Q: One aspartate in a loop of the target, a YCII-related domain-containing protein from Alphaproteobacteria, is ringed by residues of this antibody Fv. How is it held?

Target: MAKFVLTFEDARQPNSPEAGQQQMSDYRDWLAGLGDMLVMRQLVSPQTRVVTDQGVRDAGPGGIMGFLKIEAENMEAAIAFAQQWPFLAMGTMRVAEAMDVPT

Starting Fv: VH: QVQLVQSGAEVKKPGSSVKVSCKASGYTLTLNKANWVRQAPGQGLEWMGRVNADVDLEDYAEKFKKRVTITADKSTSTAYMELSSLRSEDTAVYYCARYAKGSPALKYWGQGTLVTVSS VL: EIVLTQSPDFQSVTPKEKVTITCSANSALRNLYWYQQKPDQSPKLWVHGVSNLASGVPSRFSGSGSGTDFTLTINSLEAEDAATYYCHHTQKLPLTFGGGTKVEIK

Backbone model:
């Protein structure tokens, strides 16, 4: 078993309260399929700021929408769950293996 | 091996509440992720809800949403299900169930707690 | 809500004969789970991921299916297989079970 970070990016915001409620429902259904795999979750506001050595700017279209940390057998298993994310038509998921930092 | 041990059978009057406990013992998996499933006499399995205390997530079947509270205490490796405003049709065996490691499959089950609601 | 409909509700089957239990969903499922329950006992995970036998499950059992239609098969019924079998899904809340199929030895 290894751990993976899944970031949700570039999803379009809902354009009505009803659409927002449906997106949250779809998200919770997807989380249900993770069972014991789910280690950590966080949704964030859609306002992403970018900081570089050149300054601070808004990200513009797209940005960070949230992340999970999951436990999965390997990268292929983590990707299989990411492929079931209900918002792939309107957003992007990045999947990366988490690193254990030695003490 | 994970062993889930539930609190004992209870007899309750209509309108009261019951709180059933479920404790993991003899194993390293914590019971901070728990599901509750009930079975009325002669009937099938009915999912009531779940908790994942690691991520502050709880979900309930709509039928129970106003009457059930599912919690987990990480420090004691114990999950609880509290059902309020009891009726005779709440007479059932109540099971706690825990996922297999890294899976949504419910592998570990408590022995069941019979709750009888009668006047 | 995803509704799981099992068929038949009840089977009485001669030993060594084949048992077929079906589970139909009202929407497509990526995974399905089967549980065995004997009287006065807790359910036991029997099959996971549609076709993967849980540890200790005899090879006479098999799971199959896709989309909305799933099957649990007992190739040659043994006495210890008399039980009620439930299908279950984890794809959408609530995480429902099928109504059960009771299998008895004739």
């Amino acid at each position: 078993m290894a751990k993976f970070v899944l970031t949700f990016e570039d999803a379009r915001q809902p354009n009505s309260p009803e659409a927002g409620q449906q997106q949250m429902s779809d998200y919770r259904d997807w989380l249900a399929g993770l069972g014991d795999m789910l280690v950590m979750r966080q949704l964030v506001s859609p306002q992403t700021r970018v900081v570089t050595d050149q300054g601070v700017r808004d990200a513009g279209p797209g940005g960070i929408m949230g992340f999970l940390k999951i436990e999965a057998e390997n990268m292929e298993a983590a990707i299989a769950f990411a492929q079931q994310w209900p918002f792939l038509a309107m957003g992007t998921m990045r999947v990366a293996e988490a690193m254990d930092v030695p003490t | 091996q994970v062993q889930l041990v539930q609190s004992g059978a209870e007899v309750k009057k209509p309108g009261s509440s019951v709180k059933v406990s479920c404790k993991a013992s003899g194993y390293t998996l914590t019971l901070n992720k728990a599901n509750w499933v009930r079975q009325a006499p002669g009937q099938g399995l009915e999912w009531m809800g779940r908790v994942n205390a690691d991520v502050d997530l709880e979900d309930y079947a709509e039928k129970f949403k106003k009457r059930v509270t599912i919690t987990a205490d990480k420090s004691t490796s114990t999950a609880y299900m509290e059902l309020s405003s009891l009726r005779s049709e709440d007479t059932a065996v109540y099971y706690c169930a825990r996922y297999a490691k890294g899976s949504p499959a419910l592998k570990y089950w408590g022995q069941g707690t019979l709750v009888t609601v009668s006047s | 809500e995803i509704v799981l409909t099992q068929s038949p509700d009840f089977q009485s089957v001669t030993p060594k004969e084949k048992v077929t239990i079906t589970c139909s969903a009202n929407s497509a499922l990526r995974n399905l789970y089967w549980y065995q329950q004997k009287p006065d006992q807790s359910p036991k995970l029997w099959v996971h991921g549609v076709s993967n036998l849980a540890s200790g499950v005899p090879s006479r059992f098999s799971g199959s299916g896709s989309g909305t239609d799933f099957t649990l098969t007992i190739n040659s019924l043994e006495a210890e297989d008399a039980a009620t079998y439930y299908c279950h899904h984890t794809q959408k809340l609530p995480l429902t079970f099928g109504g059960g199929t009771k299998v008895e030895i004739k």

A: All structures and binding changes here are computed predictions rather than laboratory measurements. With each chain numbered sequentially, that aspartate is target D36. It forms salt bridges with heavy-chain K33 and R98, lies against heavy-chain Y99, and hydrogen-bonds to the backbone of heavy-chain G102 and S103. Nearby, CDR-H2 reaches target R28 and the strand carrying R41, while CDR-L3 meets the target helix around D29 and A32.

Q: What comes of heavy-chain A100G with G102A?

A: In CDR-H3, A100 grazes target D36 and the G102 backbone bonds to it. The mutant is a far poorer predicted binder than the starting design, which remains the reference. It has no reliable bound structure. Moving a glycine may change the shapes this loop favors.

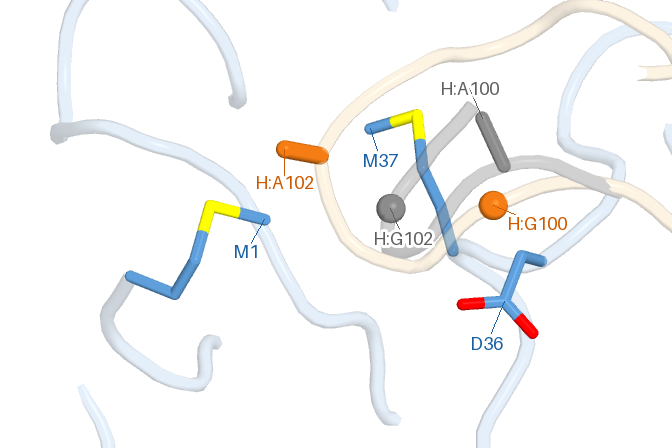
Heavy-chain A100G and G102A are laid onto the earlier pose near target M1, D36 and M37, with old side chains gray, new ones orange and target residues blue. Here and below, any dashes link polar atoms that lie close in one sampled model; the text goes by what most predictions agree on, which may be fewer bonds.

Q: And light-chain R30I with L93V?

A: R30 leans on target Q84 and hydrogen-bonds to it; L93 touches target R28 and A32, its backbone bonding to D29. This pair makes a much poorer predicted binder, with no dependable placement. Isoleucine lacks arginine's polar tip and valine has less reach than leucine, so either could be responsible.

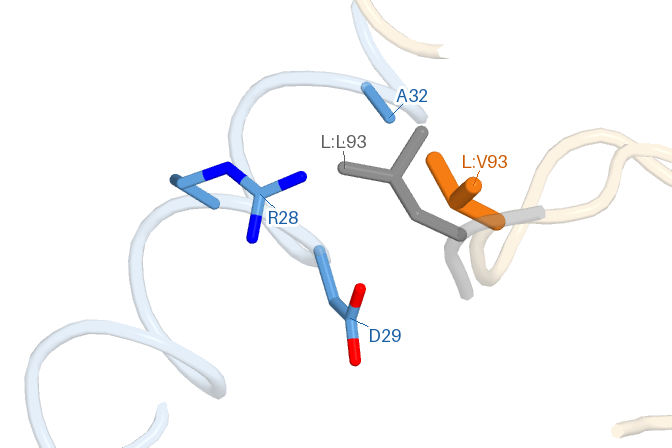
Light-chain L93V is shown with target R28, D29 and A32.

Q: What about heavy-chain L57I, Y99F and P104D?

A: L57 rests on target R41, Y99 covers target G35 and D36, and P104 skims target G33 through D36. The result is a far poorer predicted binder whose position is uncertain. One possible cause is exchanging a rigid proline for a negative charge near target D36.

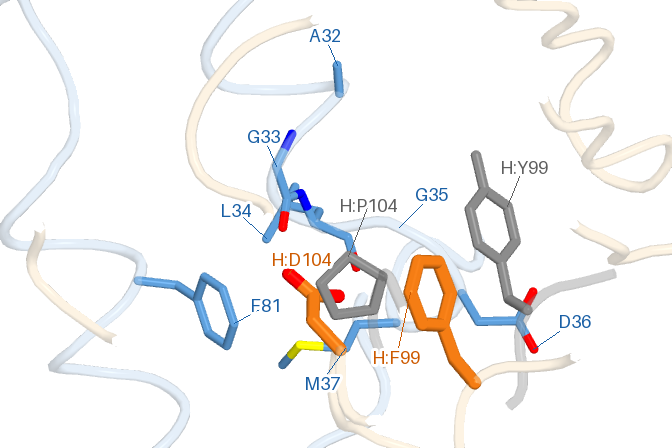
Heavy-chain P104D and Y99F appear beside target A32 through M37.

Q: How do heavy-chain R98M, S103M and P104T fare?

A: R98 pairs with the charge of target D36, S103 bonds to it backbone to backbone, and P104 brushes it. Together they give a much poorer predicted binder, lacking a clear binding mode. Methionine cannot form the salt bridge, though altered loop shape could matter too.

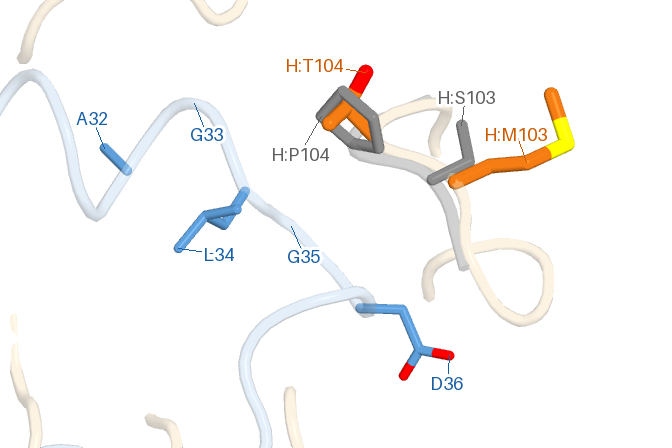
Heavy-chain P104T and S103M are drawn with target A32 through D36.

Q: What happens with heavy-chain L31M plus light-chain R30H and L32V?

A: Neither leucine steadily touches the target, while R30 contacts and hydrogen-bonds to target Q84. This mutant is a better predicted binder and becomes the reference. H30 still lies against Q84, without the hydrogen bond, and the other two positions still make no lasting contact. The contacts don't explain the gain, and no single mutation can be credited.

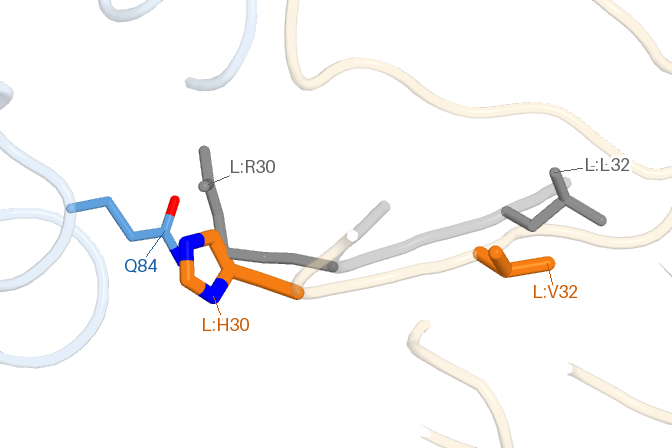
Light-chain R30H and L32V are shown with target Q84.

Q: From there, what of heavy-chain L57Y with light-chain K92D?

A: In this reference, L57 touches target L31 and R41, and K92 lies along target D29. The mutant is a far poorer predicted binder that cannot be placed reliably. Tyrosine may crowd its site, and aspartate may repel D29.

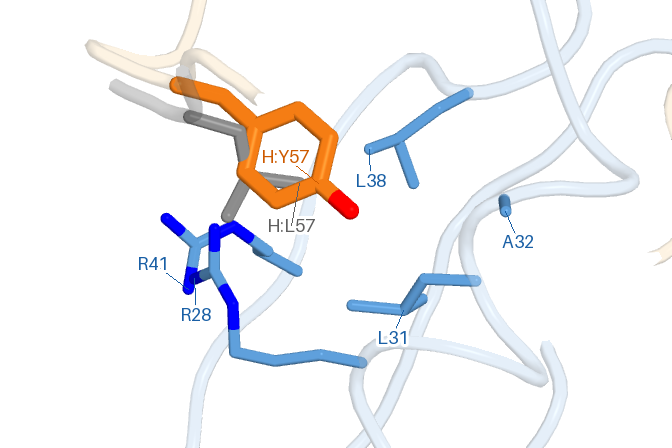
Heavy-chain L57Y is seen among target R28, L31, L38 and R41.

Q: And heavy-chain V55I with G102F?

A: V55 nestles against target L38, M40 and R41, its backbone bonding to R41; G102 bonds to target D36. They yield a much poorer predicted binder. I55 keeps only L38, and heavy-chain D56 also loses its backbone bond to R41. F102 retains its bond and reaches target M1, E71 and A72. Those additions apparently cannot offset the loosened hold on the strand.

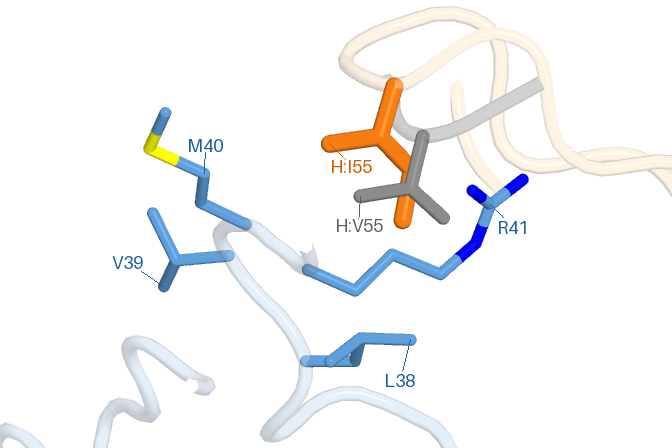
Heavy-chain V55I appears with target L38 through R41.

Q: What do heavy-chain G102L and light-chain L93R do?

A: G102 offers its backbone to target D36, and L93 contacts target R28, D29 and A32. A far poorer predicted binder results, with no settled pose. Leucine may strain a turn suited to glycine, while the new arginine could be repelled by R28.

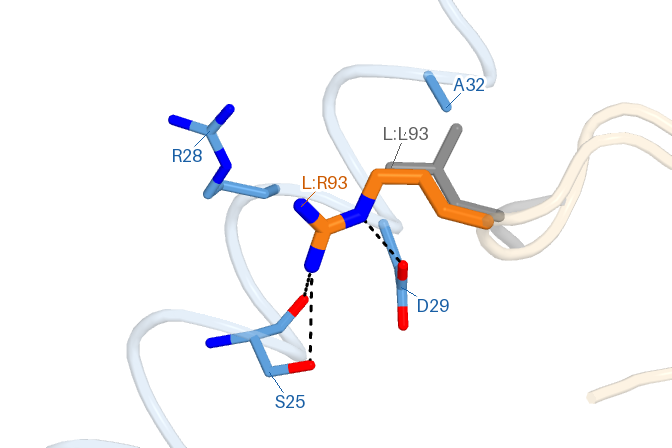
Light-chain L93R is drawn beside target S25, R28, D29 and A32.

Q: How about light-chain T90I with L95W?

A: T90 shares a backbone hydrogen bond with target G33, and L95 only just reaches target A32. The pair gives a better predicted binder, so both mutations join the reference. I90 merely grazes G33, but W95 sits against A32. Heavy-chain P104 gains contact with target M37, while light-chain L93 leaves target R28. Plausibly, the small alanine and glycine leave room on the helix for a broad ring, though neither mutation is tested alone.

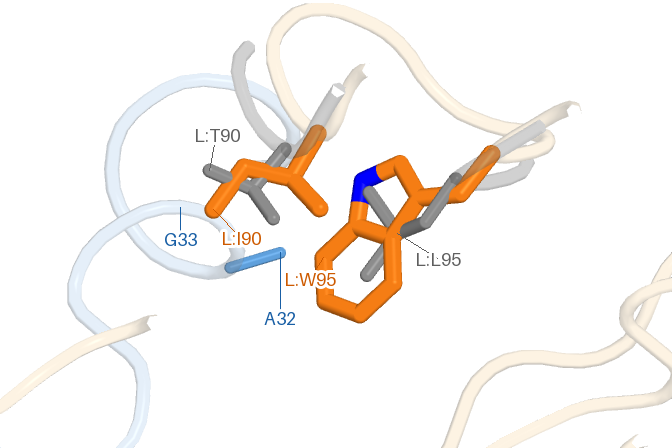
Light-chain T90I and L95W are shown with target A32 and G33.

Q: What follows from heavy-chain D56R and S103I with light-chain K92N?

A: The D56 and S103 backbones bond to target R41 and D36 respectively, and K92 touches target D29. This is a much poorer predicted binder, without a trustworthy complex. An arginine near R41 may be repelled, and branched isoleucine may distort CDR-H3.

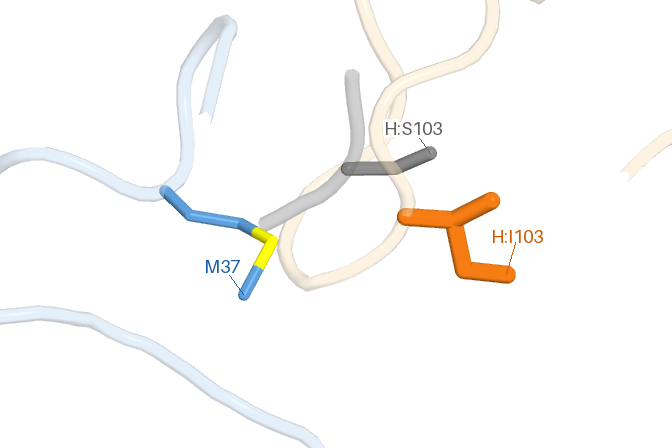
Heavy-chain S103I appears near target M37.

Q: And heavy-chain R50I with light-chain W95L?

A: R50 and W95 both rest against target A32. Replacing them makes a poorer predicted binder. I50 hardly reaches A32, and L95 has no steady contact. Heavy-chain L57 shifts from target R41 to A32, and heavy-chain K33 loses its bond to the target D36 backbone. The shorter side chains probably cover the helix less well.

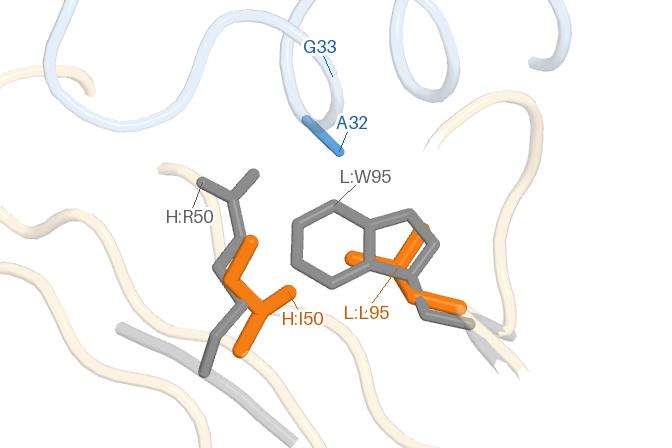
Heavy-chain R50I and light-chain W95L are drawn with target A32 and G33.

Q: What does light-chain K92L do alone?

A: K92 lies against target D29. With leucine there, the design is a poorer predicted binder. L92 still touches D29, which suggests that a positive, polar side chain suits this acidic neighbor better than plain hydrocarbon does.

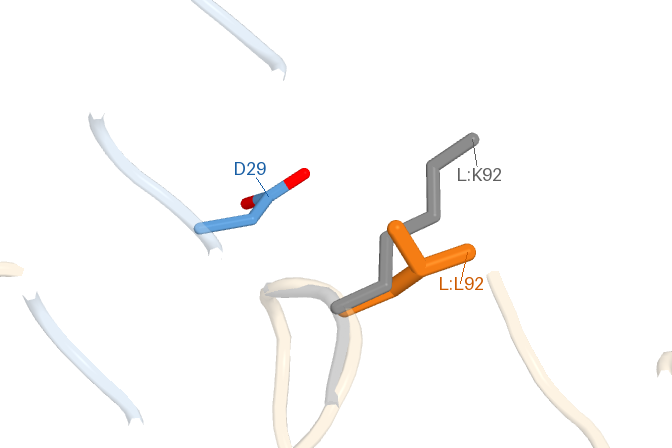
Light-chain K92L is shown beside target D29.

Q: And heavy-chain Y99L alone?

A: Y99 covers target G35 and D36. This one mutation produces a far poorer predicted binder, with no convincing placement. Glycine leaves the target backbone exposed, and a flat ring probably fits there better than branched leucine; the tyrosine hydroxyl may also count.

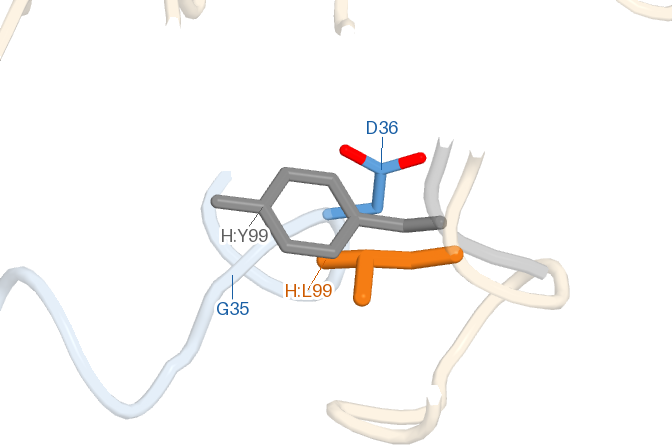
Heavy-chain Y99L appears with target G35 and D36.

Q: What about heavy-chain D59T with light-chain W95Y?

A: D59 forms a salt bridge with target R28, and W95 contacts target A32. The mutant is a much poorer predicted binder, and its contacts are unresolved. Losing the charge pair is a likely cost, but the smaller ring may contribute.

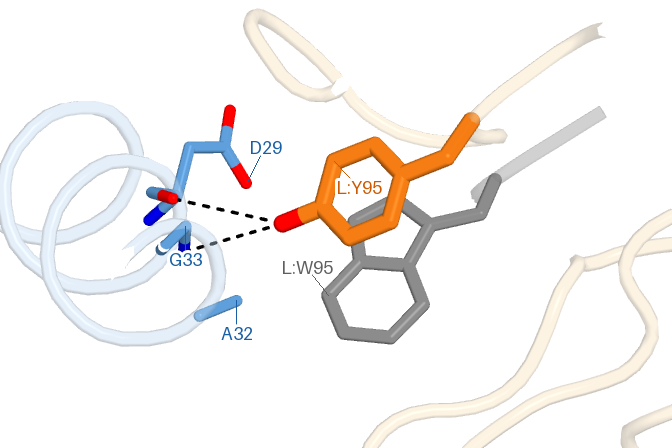
Light-chain W95Y is seen with target D29, A32 and G33.

Q: How does heavy-chain N52D fare?

A: N52, in CDR-H2, lightly touches target G35 and L38. Aspartate makes the design a better predicted binder, and this becomes the reference. D52 touches the same residues just as lightly, while heavy-chain K33 loses its salt bridge to target D36 and its bond to that backbone. The new charge might draw K33 aside, but the contacts leave the improvement unexplained.

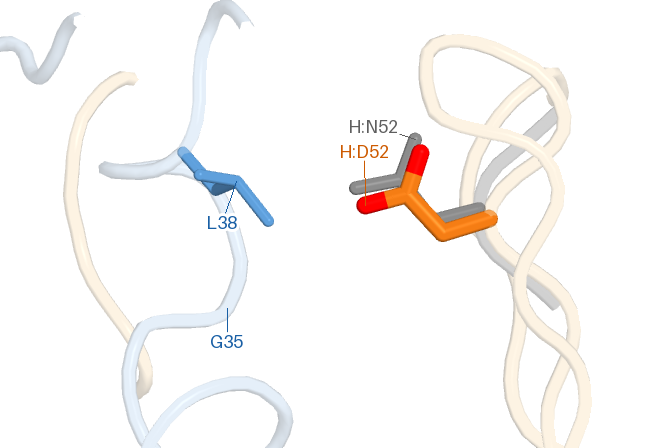
Heavy-chain N52D is drawn with target G35 and L38.

Q: What of heavy-chain E58Y and Y99K with light-chain I90V?

A: The E58 backbone bonds to target R28, Y99 rests on target G35 and D36, and I90 grazes target G33. The combination is a far poorer predicted binder with no reliable pose. Losing the ring at 99 may be enough, given Y99L, even though lysine complements the charge of D36.

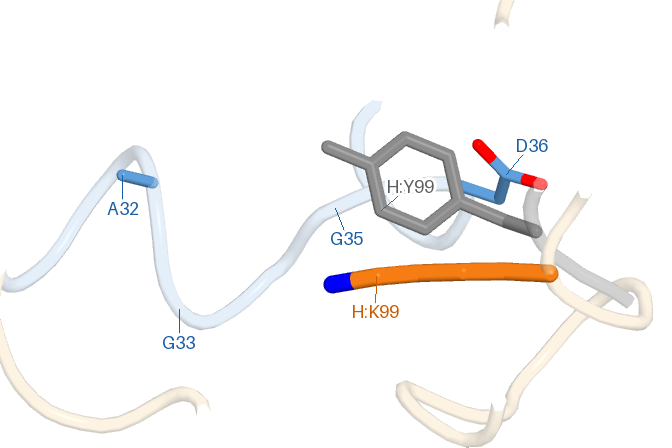
Heavy-chain Y99K appears near target A32, G33, G35 and D36.

Q: And heavy-chain D52L with light-chain L93V?

A: D52 skims target G35 and L38; L93 touches target A32 and bonds through its backbone to D29. Changing both gives a much poorer predicted binder. L52 keeps the faint contacts, but V93 only brushes D29. Salt bridges appear from heavy-chain K33 to target D36 and from light-chain K92 to target D29, without rescuing the design. Both mutants carrying L93V fare badly, hinting that leucine's reach matters, although neither isolates it.

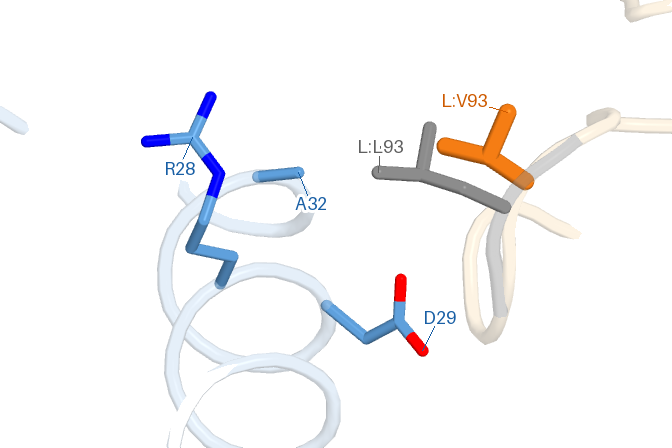
Light-chain L93V is shown next to target R28, D29 and A32.

Q: What happens with heavy-chain Y99D and G102A?

A: Y99 lies over target G35 and D36, and the G102 backbone bonds to D36. Compared with the reference, this is a far poorer predicted binder, its placement uncertain. Aspartate removes the ring and may repel D36, while alanine may restrict the turn.

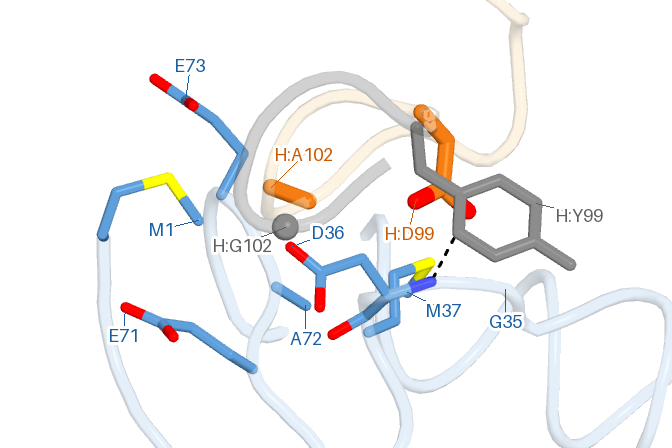
Heavy-chain Y99D and G102A are drawn with target residues including G35, D36, M37 and E71.

Q: Which design comes out best overall?

A: The one carrying heavy-chain L31M and N52D with light-chain R30H, L32V, T90I and L95W. It is a far better predicted binder than the start, and its interface is modelled with confidence.

Its sequence: VH: QVQLVQSGAEVKKPGSSVKVSCKASGYTLTMNKANWVRQAPGQGLEWMGRVDADVDLEDYAEKFKKRVTITADKSTSTAYMELSSLRSEDTAVYYCARYAKGSPALKYWGQGTLVTVSS VL: EIVLTQSPDFQSVTPKEKVTITCSANSALHNVYWYQQKPDQSPKLWVHGVSNLASGVPSRFSGSGSGTDFTLTINSLEAEDAATYYCHHIQKLPWTFGGGTKVEIK

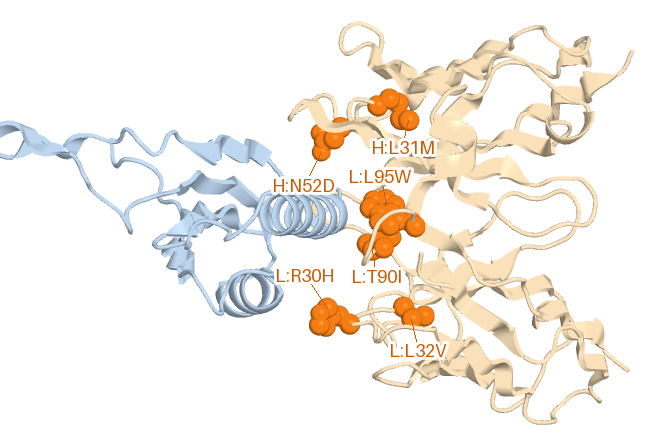
The whole final complex shows the target in pale blue and the binder in pale orange, with side chains that differ from the start as orange spheres.

Q: So what does this target want from a binder?

A: The predictions favor enclosing target D36 with heavy-chain R98 for charge, Y99 for a flat ring, K33 alongside, and backbone bonds from G102 and S103. Among these, only Y99 is tested alone, but every mutant that alters CDR-H3 is a much poorer predicted binder.

On the target strand, they favor compact, hydrophobic heavy-chain V55 and L57, with backbone bonds from V55 and D56 to target R41. Aspartate is preferred to asparagine at heavy-chain 52, and acidic heavy-chain D59 pairs with target R28. The small target A32 appears to suit large neighbors, namely heavy-chain R50 and light-chain L93 and W95. Light-chain K92 is preferred to leucine beside target D29, and light-chain H30 serves at target Q84.

The predictions argue against reshaping CDR-H3, shortening the side chains around target A32, or bringing like charges together, though most of that evidence comes from combined mutations. Extra contacts or salt bridges do not by themselves make a better predicted binder.